Side-chain swaps in an antibody Fv against sirohydrochlorin chelatase

The starting design is an antibody Fv that sits on a mostly helical patch of sirohydrochlorin chelatase from Saccharicrinis aurantiacus, with the heavy chain doing most of the work. All complexes here are computer models, so the binding outcomes are predictions rather than measurements.

Target: MQNTTLIILGHGSKSKNAIEDFNYIVKLVADKNEFKNVAGAHMEIAEPSLQDVVKDLYEKGERDFVIFPYFLYNGMHIRFDIPGILDKLKAEYEGISFDFTAPIGQDPIMADLIVNKVSTHIAAK

Starting Fv: VH: QVQLQQSGPELEKPGASVKISCKASGYNSTLLGANWVKQSHGKSLEWIGLIDTWFKETSYNQKFRGKATLTVDKSSSTAYMDLLSLTSEDSAVYFCARMESSKGGLDYWGSGTPVTVSS VL: DIELTQSPAIMSASPGEKVTMTCSASSSVSYVHWYQQKSGTSPKRWIYDTSKLASGVPGRFSGSGSGNSYSLTISSVEAEDDATYYCQQFQDEISTFGSGTKVEIK

The two are predicted to dock like this:
């Protein structure tokens, strides 16, 4: 994955706390040092937008992107809106390529995470 | 500009099955959300269902459950619809159309595949 | 399923007339889209997201509405507007079409 540029894509929020929580996850993934570049982007509301991040990285020479949707479930945005945005970006930027993963919410690791969070909470009384 | 190329006319007997295709072509073309629409001669448009190309999840008009099956080949940008157990009531033109957003608008349409079921 | 009722089913107009057709939904929807279909051809996206004109659609067309009630207006009809117009909605992963309004230009 050393040649992979990863964009972690959040829905977006007006809440500063929600934006900070998202940025924290982006930083944790970046700190794994598994990817060439890791950037956070938002579908709407918060900055930077997906379009802004793609523009910036393209101008810096990046051409091949993997989009990871930081969403709990495979909803209408993931199935239709995000692919629609990527389709427009492919038409706008010469030589650009996108790959798009499944969201968080169908991964078995999520069950482990929930159990851990609840256990830790109960134990920390 | 995206073009949706559909397979050619079909002439079938009652009880047969048919598989029709819809391929997105053109510069930077993708199929996105493939929708299928039936139009019987002289009648209105009737939505059959959709399939998204990334996760291959489907939604069907209840009337067409068991009649139509939607599949997609993402690598070739081609959607397919199988019509099963054909009757004369299945004689129609079948359109594919692309849905680019969750708002549901159909931005590009295929030219239609006529299906004729004769006895 | 959300039923879309279009009215009128058929209308006649002379060039230059203003025409309005309606699309009523059996329950509230977020957006209505409109398609023009000429005889023997596939439908074309005409108005999308309720009020946005598709590329190449003349400025004499407009769309409006919200909730249960939507309309398409042609401010001054022309001969080329002779077609059937369908409304469509998409809610909860299910789409439906209205039965169409046929516009005949005299």

Numbering is sequential along each chain. H: and L: mark the heavy and light chains, and unprefixed residues belong to the target.

CDR-H1 lies along P83, G84, D87 and K90. CDR-H2 covers R79 and F80, with H:W54 and H:F55 reaching the strand residue F100. In CDR-H3, H:R98 pairs with D87 and H:S102 hydrogen-bonds to D81. CDR-L3 rests on M76, while L:E93, H:D52 and H:E57 all form salt bridges with R79. This design is the first incumbent, the best so far, on which swaps are made and judged.

1. The swaps are N to P at position H:28, L to I at H:32, F to M at H:55 and S to L at H:102. Predicted binding is much weaker. The old residues gripped K90, the helix around G84, the F100 patch and D81, respectively. No reliable complex emerges, so the blame cannot be assigned.

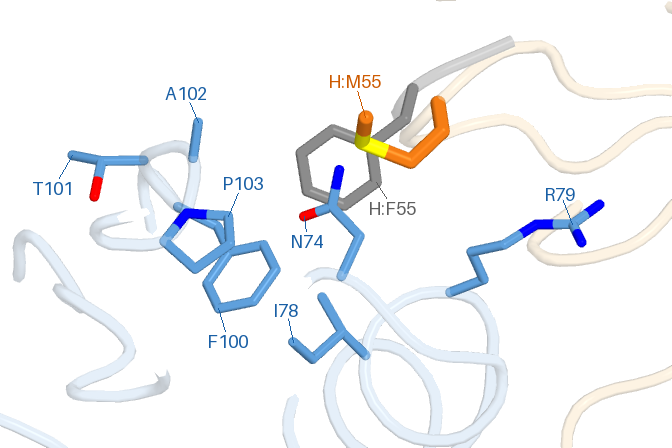
F to M at H:55 near N74, I78, R79 and F100, with the old side chain gray, the new one orange and target residues blue. These views use one predicted model apiece and draw its polar contacts as dashes; the discussion ignores those that don't recur across predictions.

2. Swapping L to S at position H:32 and S to I at H:101 is predicted to impair binding severely. H:L32 lay against P83, G84 and D87, whereas H:S101 only grazed F80 and D81. Losing the leucine's nonpolar surface may matter, but the placement is too uncertain to tell.

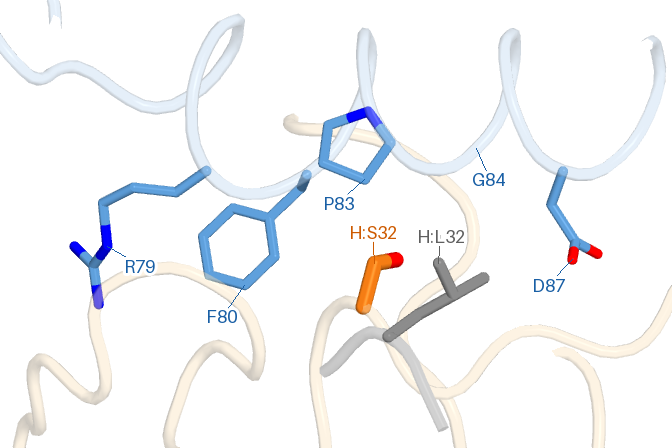
L to S at H:32 near P83, G84 and D87.

3. With E to F at position H:100, predicted binding is essentially unchanged. The glutamate skims F80, G84 and K88, and the ring merely skims F80 and G84, apparently finding nothing to fill. The incumbent stays.

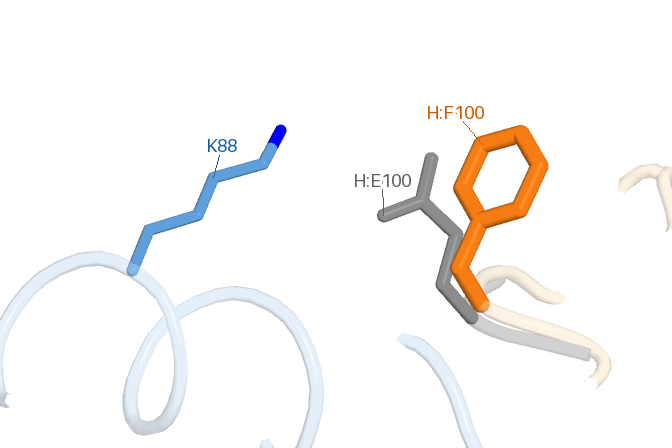
E to F at H:100 near K88.

4. The swap is F to I at position H:55, and the modelled interaction gets stronger. Isoleucine keeps N74 and R79 but gives up I78, F100, A102 and P103, and H:E57 loses its hydrogen bonds to N74 and R79. Meanwhile H:W54 gains a hydrogen bond to N74 and packing against I78 and R79, suggesting that a smaller neighbour lets it settle in. This becomes the incumbent.

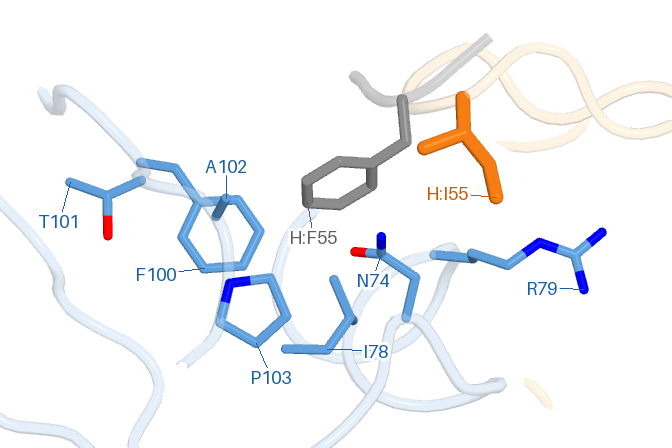
F to I at H:55 near N74, I78, R79 and F100.

5. For S to D at position H:102, the predicted effect is strongly negative. The serine touched M76 and hydrogen-bonded to D81. The new complex cannot be placed with confidence, but repulsion between the aspartate and D81 is a plausible cause.

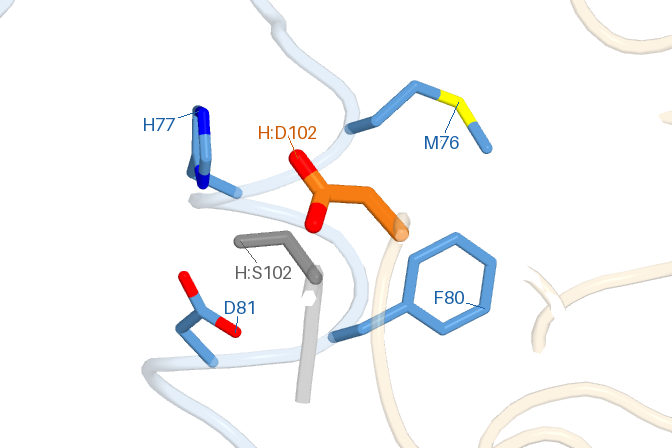
S to D at H:102 near M76 and D81.

6. With E to P at position H:100, predicted binding is improved. In the incumbent the glutamate pairs with K88; proline only brushes F80, D81 and G84, and H:W54 loses its packing on R79. These contacts do not explain the gain, though proline may stiffen CDR-H3 helpfully. The swap is kept.

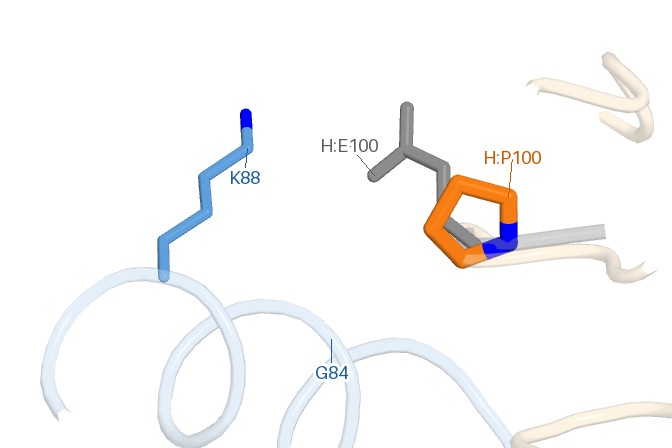
E to P at H:100 near G84 and K88.

7. This design combines N to G at position H:28, S to G at H:29, L to I at H:32 and S to T at L:95. Predicted binding is stronger. H:G28 sheds the asparagine's packing on K90, H:G29 grazes D87, H:I32 trades G84 for F80, and L:T95 stays off the target. H:T30 adds a backbone hydrogen bond to D87, and H:W54 regains R79. The glycines may let CDR-H1 fit the helix better, but no swap is isolated. All four carry forward.

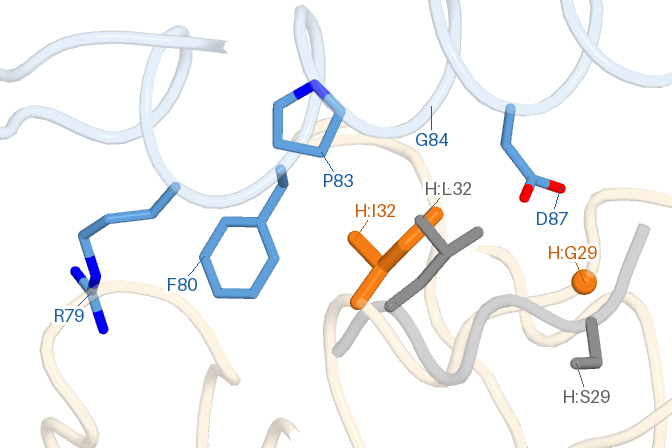
L to I at H:32 and S to G at H:29 near F80, P83 and D87.

8. The swaps are G to W at position H:28, D to E at H:52, I to L at H:55 and E to K at H:57. The modelled interaction gets weaker. H:W28 spreads over D87, K90 and A91, and H:E52 preserves the salt bridge to R79. However, H:L55 loses R79, and H:K57 puts a positive charge beside that arginine where a salt bridge was. Repulsion is one likely contributor.

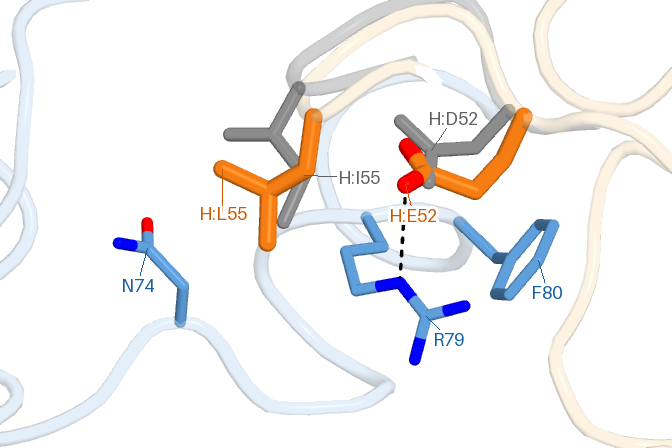
D to E at H:52 and I to L at H:55 near N74, R79 and F80.

9. Together, G to D at position H:29, D to S at H:52, R to I at H:98 and S to R at H:102 give far weaker predicted binding. The model finds no dependable arrangement. The swaps remove the charged partners H:D52 and H:R98 from R79 and D87, take the serine from D81 and put an acid near D87; any of these could hurt.

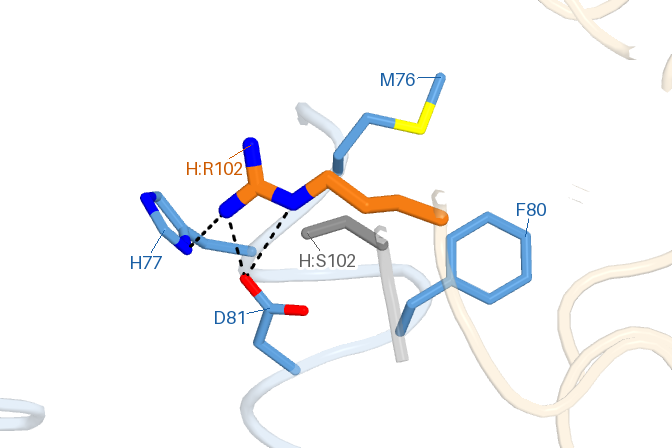
S to R at H:102 near M76 and D81.

10. Swapping Y to I at position H:27 and E to Q at H:57 is predicted to improve binding. The tyrosine touched K90 and A91 and hydrogen-bonded to the K90 backbone; isoleucine keeps only A91. Glutamine still lies against R79, without the salt bridge, and H:T30 gains packing on D87. The contacts offer no clear explanation, though H:D52 and L:E93 may already satisfy R79. Both swaps join the incumbent.

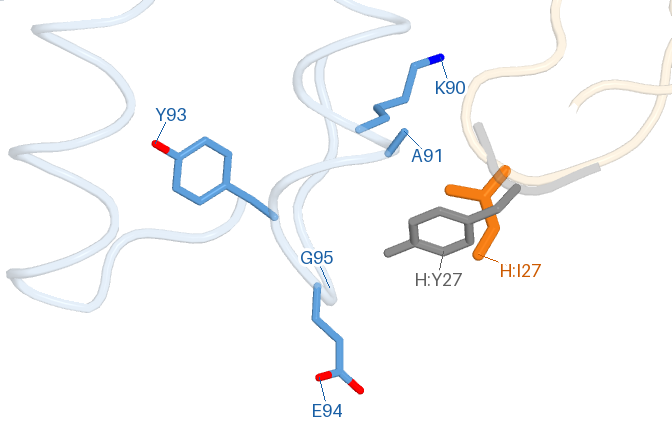
Y to I at H:27 near K90 and A91.

11. Here the swaps are I to Y at position H:27, G to V at H:28, D to R at H:52 and I to F at H:55. Predicted binding is sharply reduced, and no trustworthy structure results. H:Y27 and H:F55 were tolerated in the starting design, so suspicion falls more on crowding at H:28 or on an arginine replacing the acidic partner of R79.

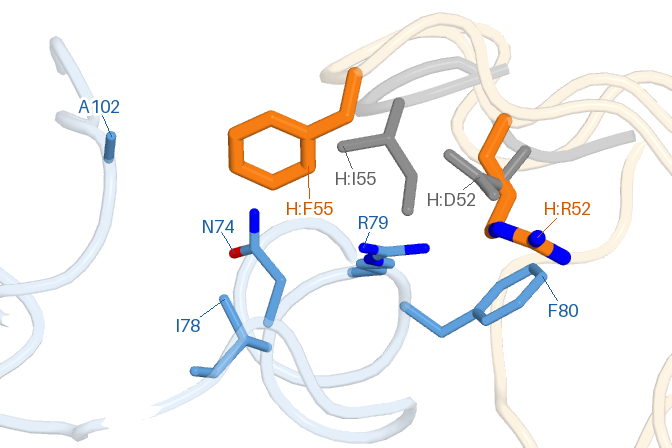
D to R at H:52 and I to F at H:55 near N74, R79 and F80.

12. For E to P at position L:93, the predicted effect is negative. The glutamate both rested on M76 and paired with R79, while proline makes no lasting contact. L:D92 picks up M76, but that apparently does not compensate.

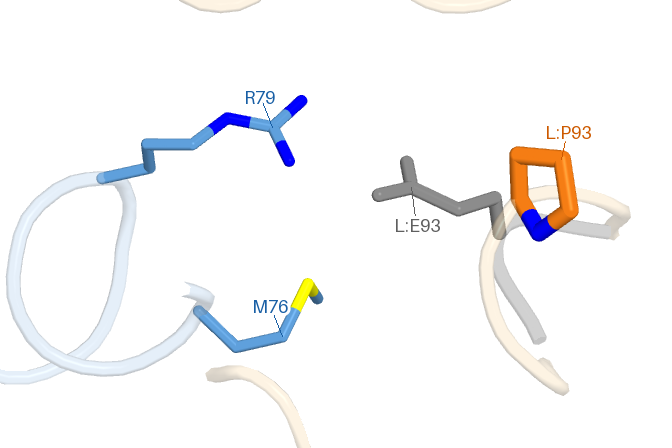
E to P at L:93 near M76 and R79.

13. With W to N at position H:54, predicted binding is weaker. Tryptophan hydrogen-bonded to N74 and covered N74, I78, R79, F100 and T101. Asparagine offers just a hydrogen bond to the I78 backbone, so the lost ring surface is the probable cost.

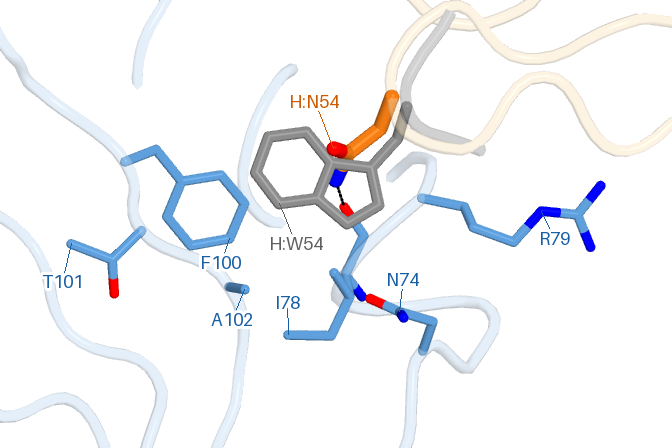
W to N at H:54 near N74, I78, R79, F100 and T101.

14. The swaps are D to S at position H:52, W to S at H:54, I to V at H:55 and S to R at H:101. The modelled interaction gets much weaker. H:S52 keeps its packing but loses the R79 salt bridge, H:S54 hardly reaches I78 and R79, and H:R101 loses the serine's hydrogen bond to D81. H:V55 keeps the isoleucine's contacts. A new hydrogen bond from H:Q57 to R79 seems too little to offset the losses.

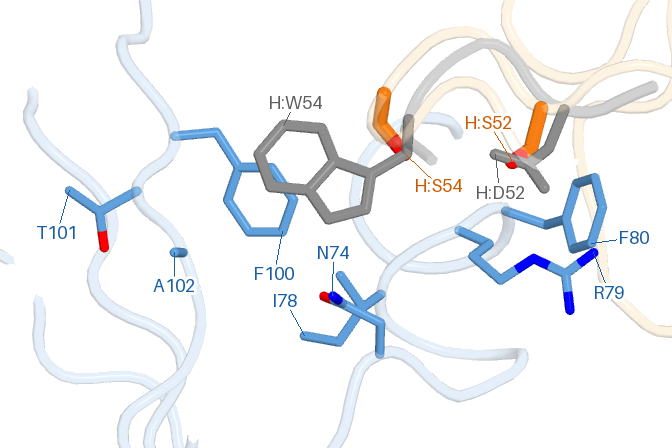
W to S at H:54 and D to S at H:52 near I78, R79, F80 and F100.

15. Combining G to L at position H:29, I to N at H:55, S to K at H:101 and S to R at H:102 is predicted to impair binding greatly. H:G29 sat near D87, H:I55 against N74 and R79, and both serines hydrogen-bonded to D81. Long basic side chains may not fit there despite their complementary charge, but with the geometry unresolved and other swaps present, that is a guess.

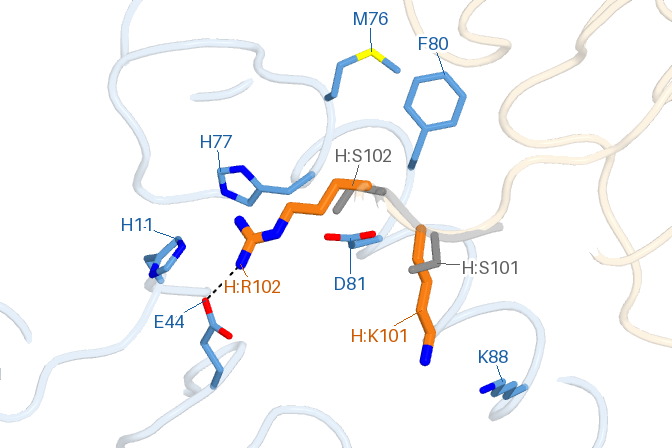
S to R at H:102 and S to K at H:101 near M76, F80 and D81.

16. The swap S to D at position H:102 returns on the current incumbent, and predicted binding is greatly reduced. This time the contacts are readable. Aspartate keeps M76 and the backbone hydrogen bond to D81, but replaces the serine's side-chain bond with a like charge beside D81. H:S101 also loses its bond to D81, consistent with the repulsion suspected in design 5.

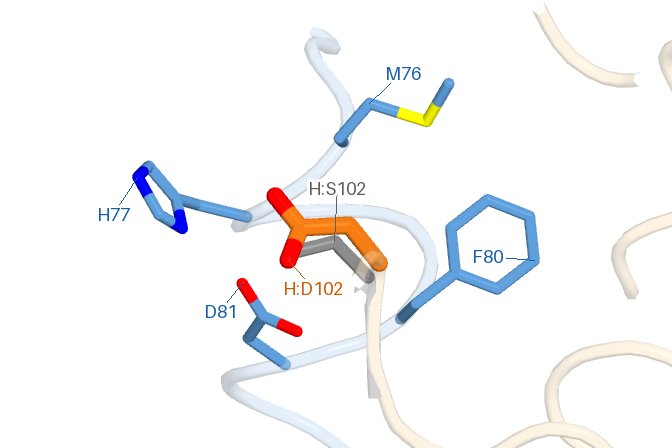
S to D at H:102 near M76, F80 and D81.

17. With G to L at position H:28, the modelled interaction gets weaker. Leucine presses on D87, K90 and A91, where glycine hardly touched. Yet H:T30 loses its backbone hydrogen bond to D87, and H:W54 its packing on N74. The added bulk, or lost backbone freedom, probably shifts the Fv from a better fit.

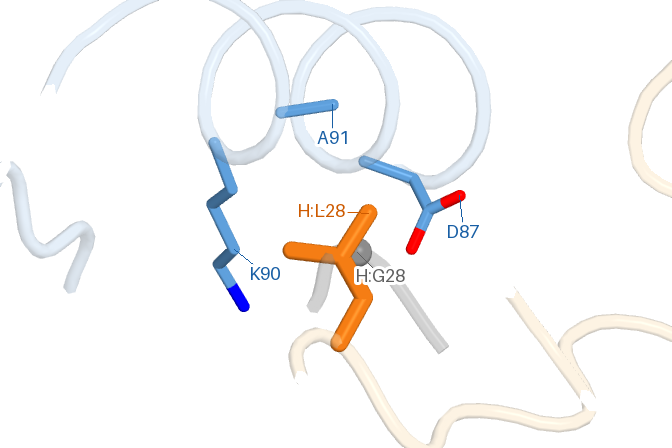
G to L at H:28 near D87, K90 and A91.

Design 10 is the best overall, with a confidently modelled interface and far stronger predicted binding than the start. It carries H:I27, H:G28, H:G29, H:I32, H:I55, H:Q57, H:P100 and L:T95.

Final Fv: VH: QVQLQQSGPELEKPGASVKISCKASGIGGTLIGANWVKQSHGKSLEWIGLIDTWIKQTSYNQKFRGKATLTVDKSSSTAYMDLLSLTSEDSAVYFCARMPSSKGGLDYWGSGTPVTVSS VL: DIELTQSPAIMSASPGEKVTMTCSASSSVSYVHWYQQKSGTSPKRWIYDTSKLASGVPGRFSGSGSGNSYSLTISSVEAEDDATYYCQQFQDEITTFGSGTKVEIK

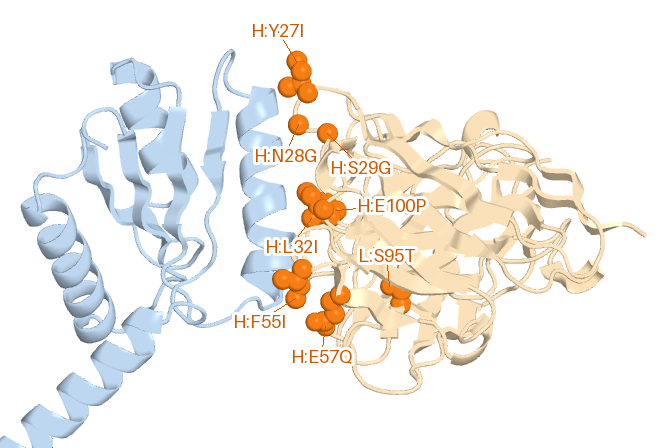
The final complex, target pale blue and binder pale orange, with side chains changed from the start as orange spheres.

For this target, the predictions favor a large aromatic at H:54 spanning N74 to F100, with isoleucine rather than phenylalanine beside it at H:55. R79 is best met by acids at H:52 and L:93, while H:57 can be neutral. D81 suits small hydroxyl side chains at H:101 and H:102, and D87 is held by H:T30 and H:R98. Nonpolar H:I32, H:L50 and H:M99 cover F80, and L:F90 covers M76, though these residues and the D87 partners are never tested singly. Away from the main contacts, glycine at H:28 and proline at H:100 are favored, perhaps for loop shape. The predictions argue against an acid at H:102, bulk at H:28, shrinking H:W54 and proline at L:93. Less certainly, since they appear only in combined swaps, basic residues facing R79 or replacing the CDR-H3 serines are also best avoided.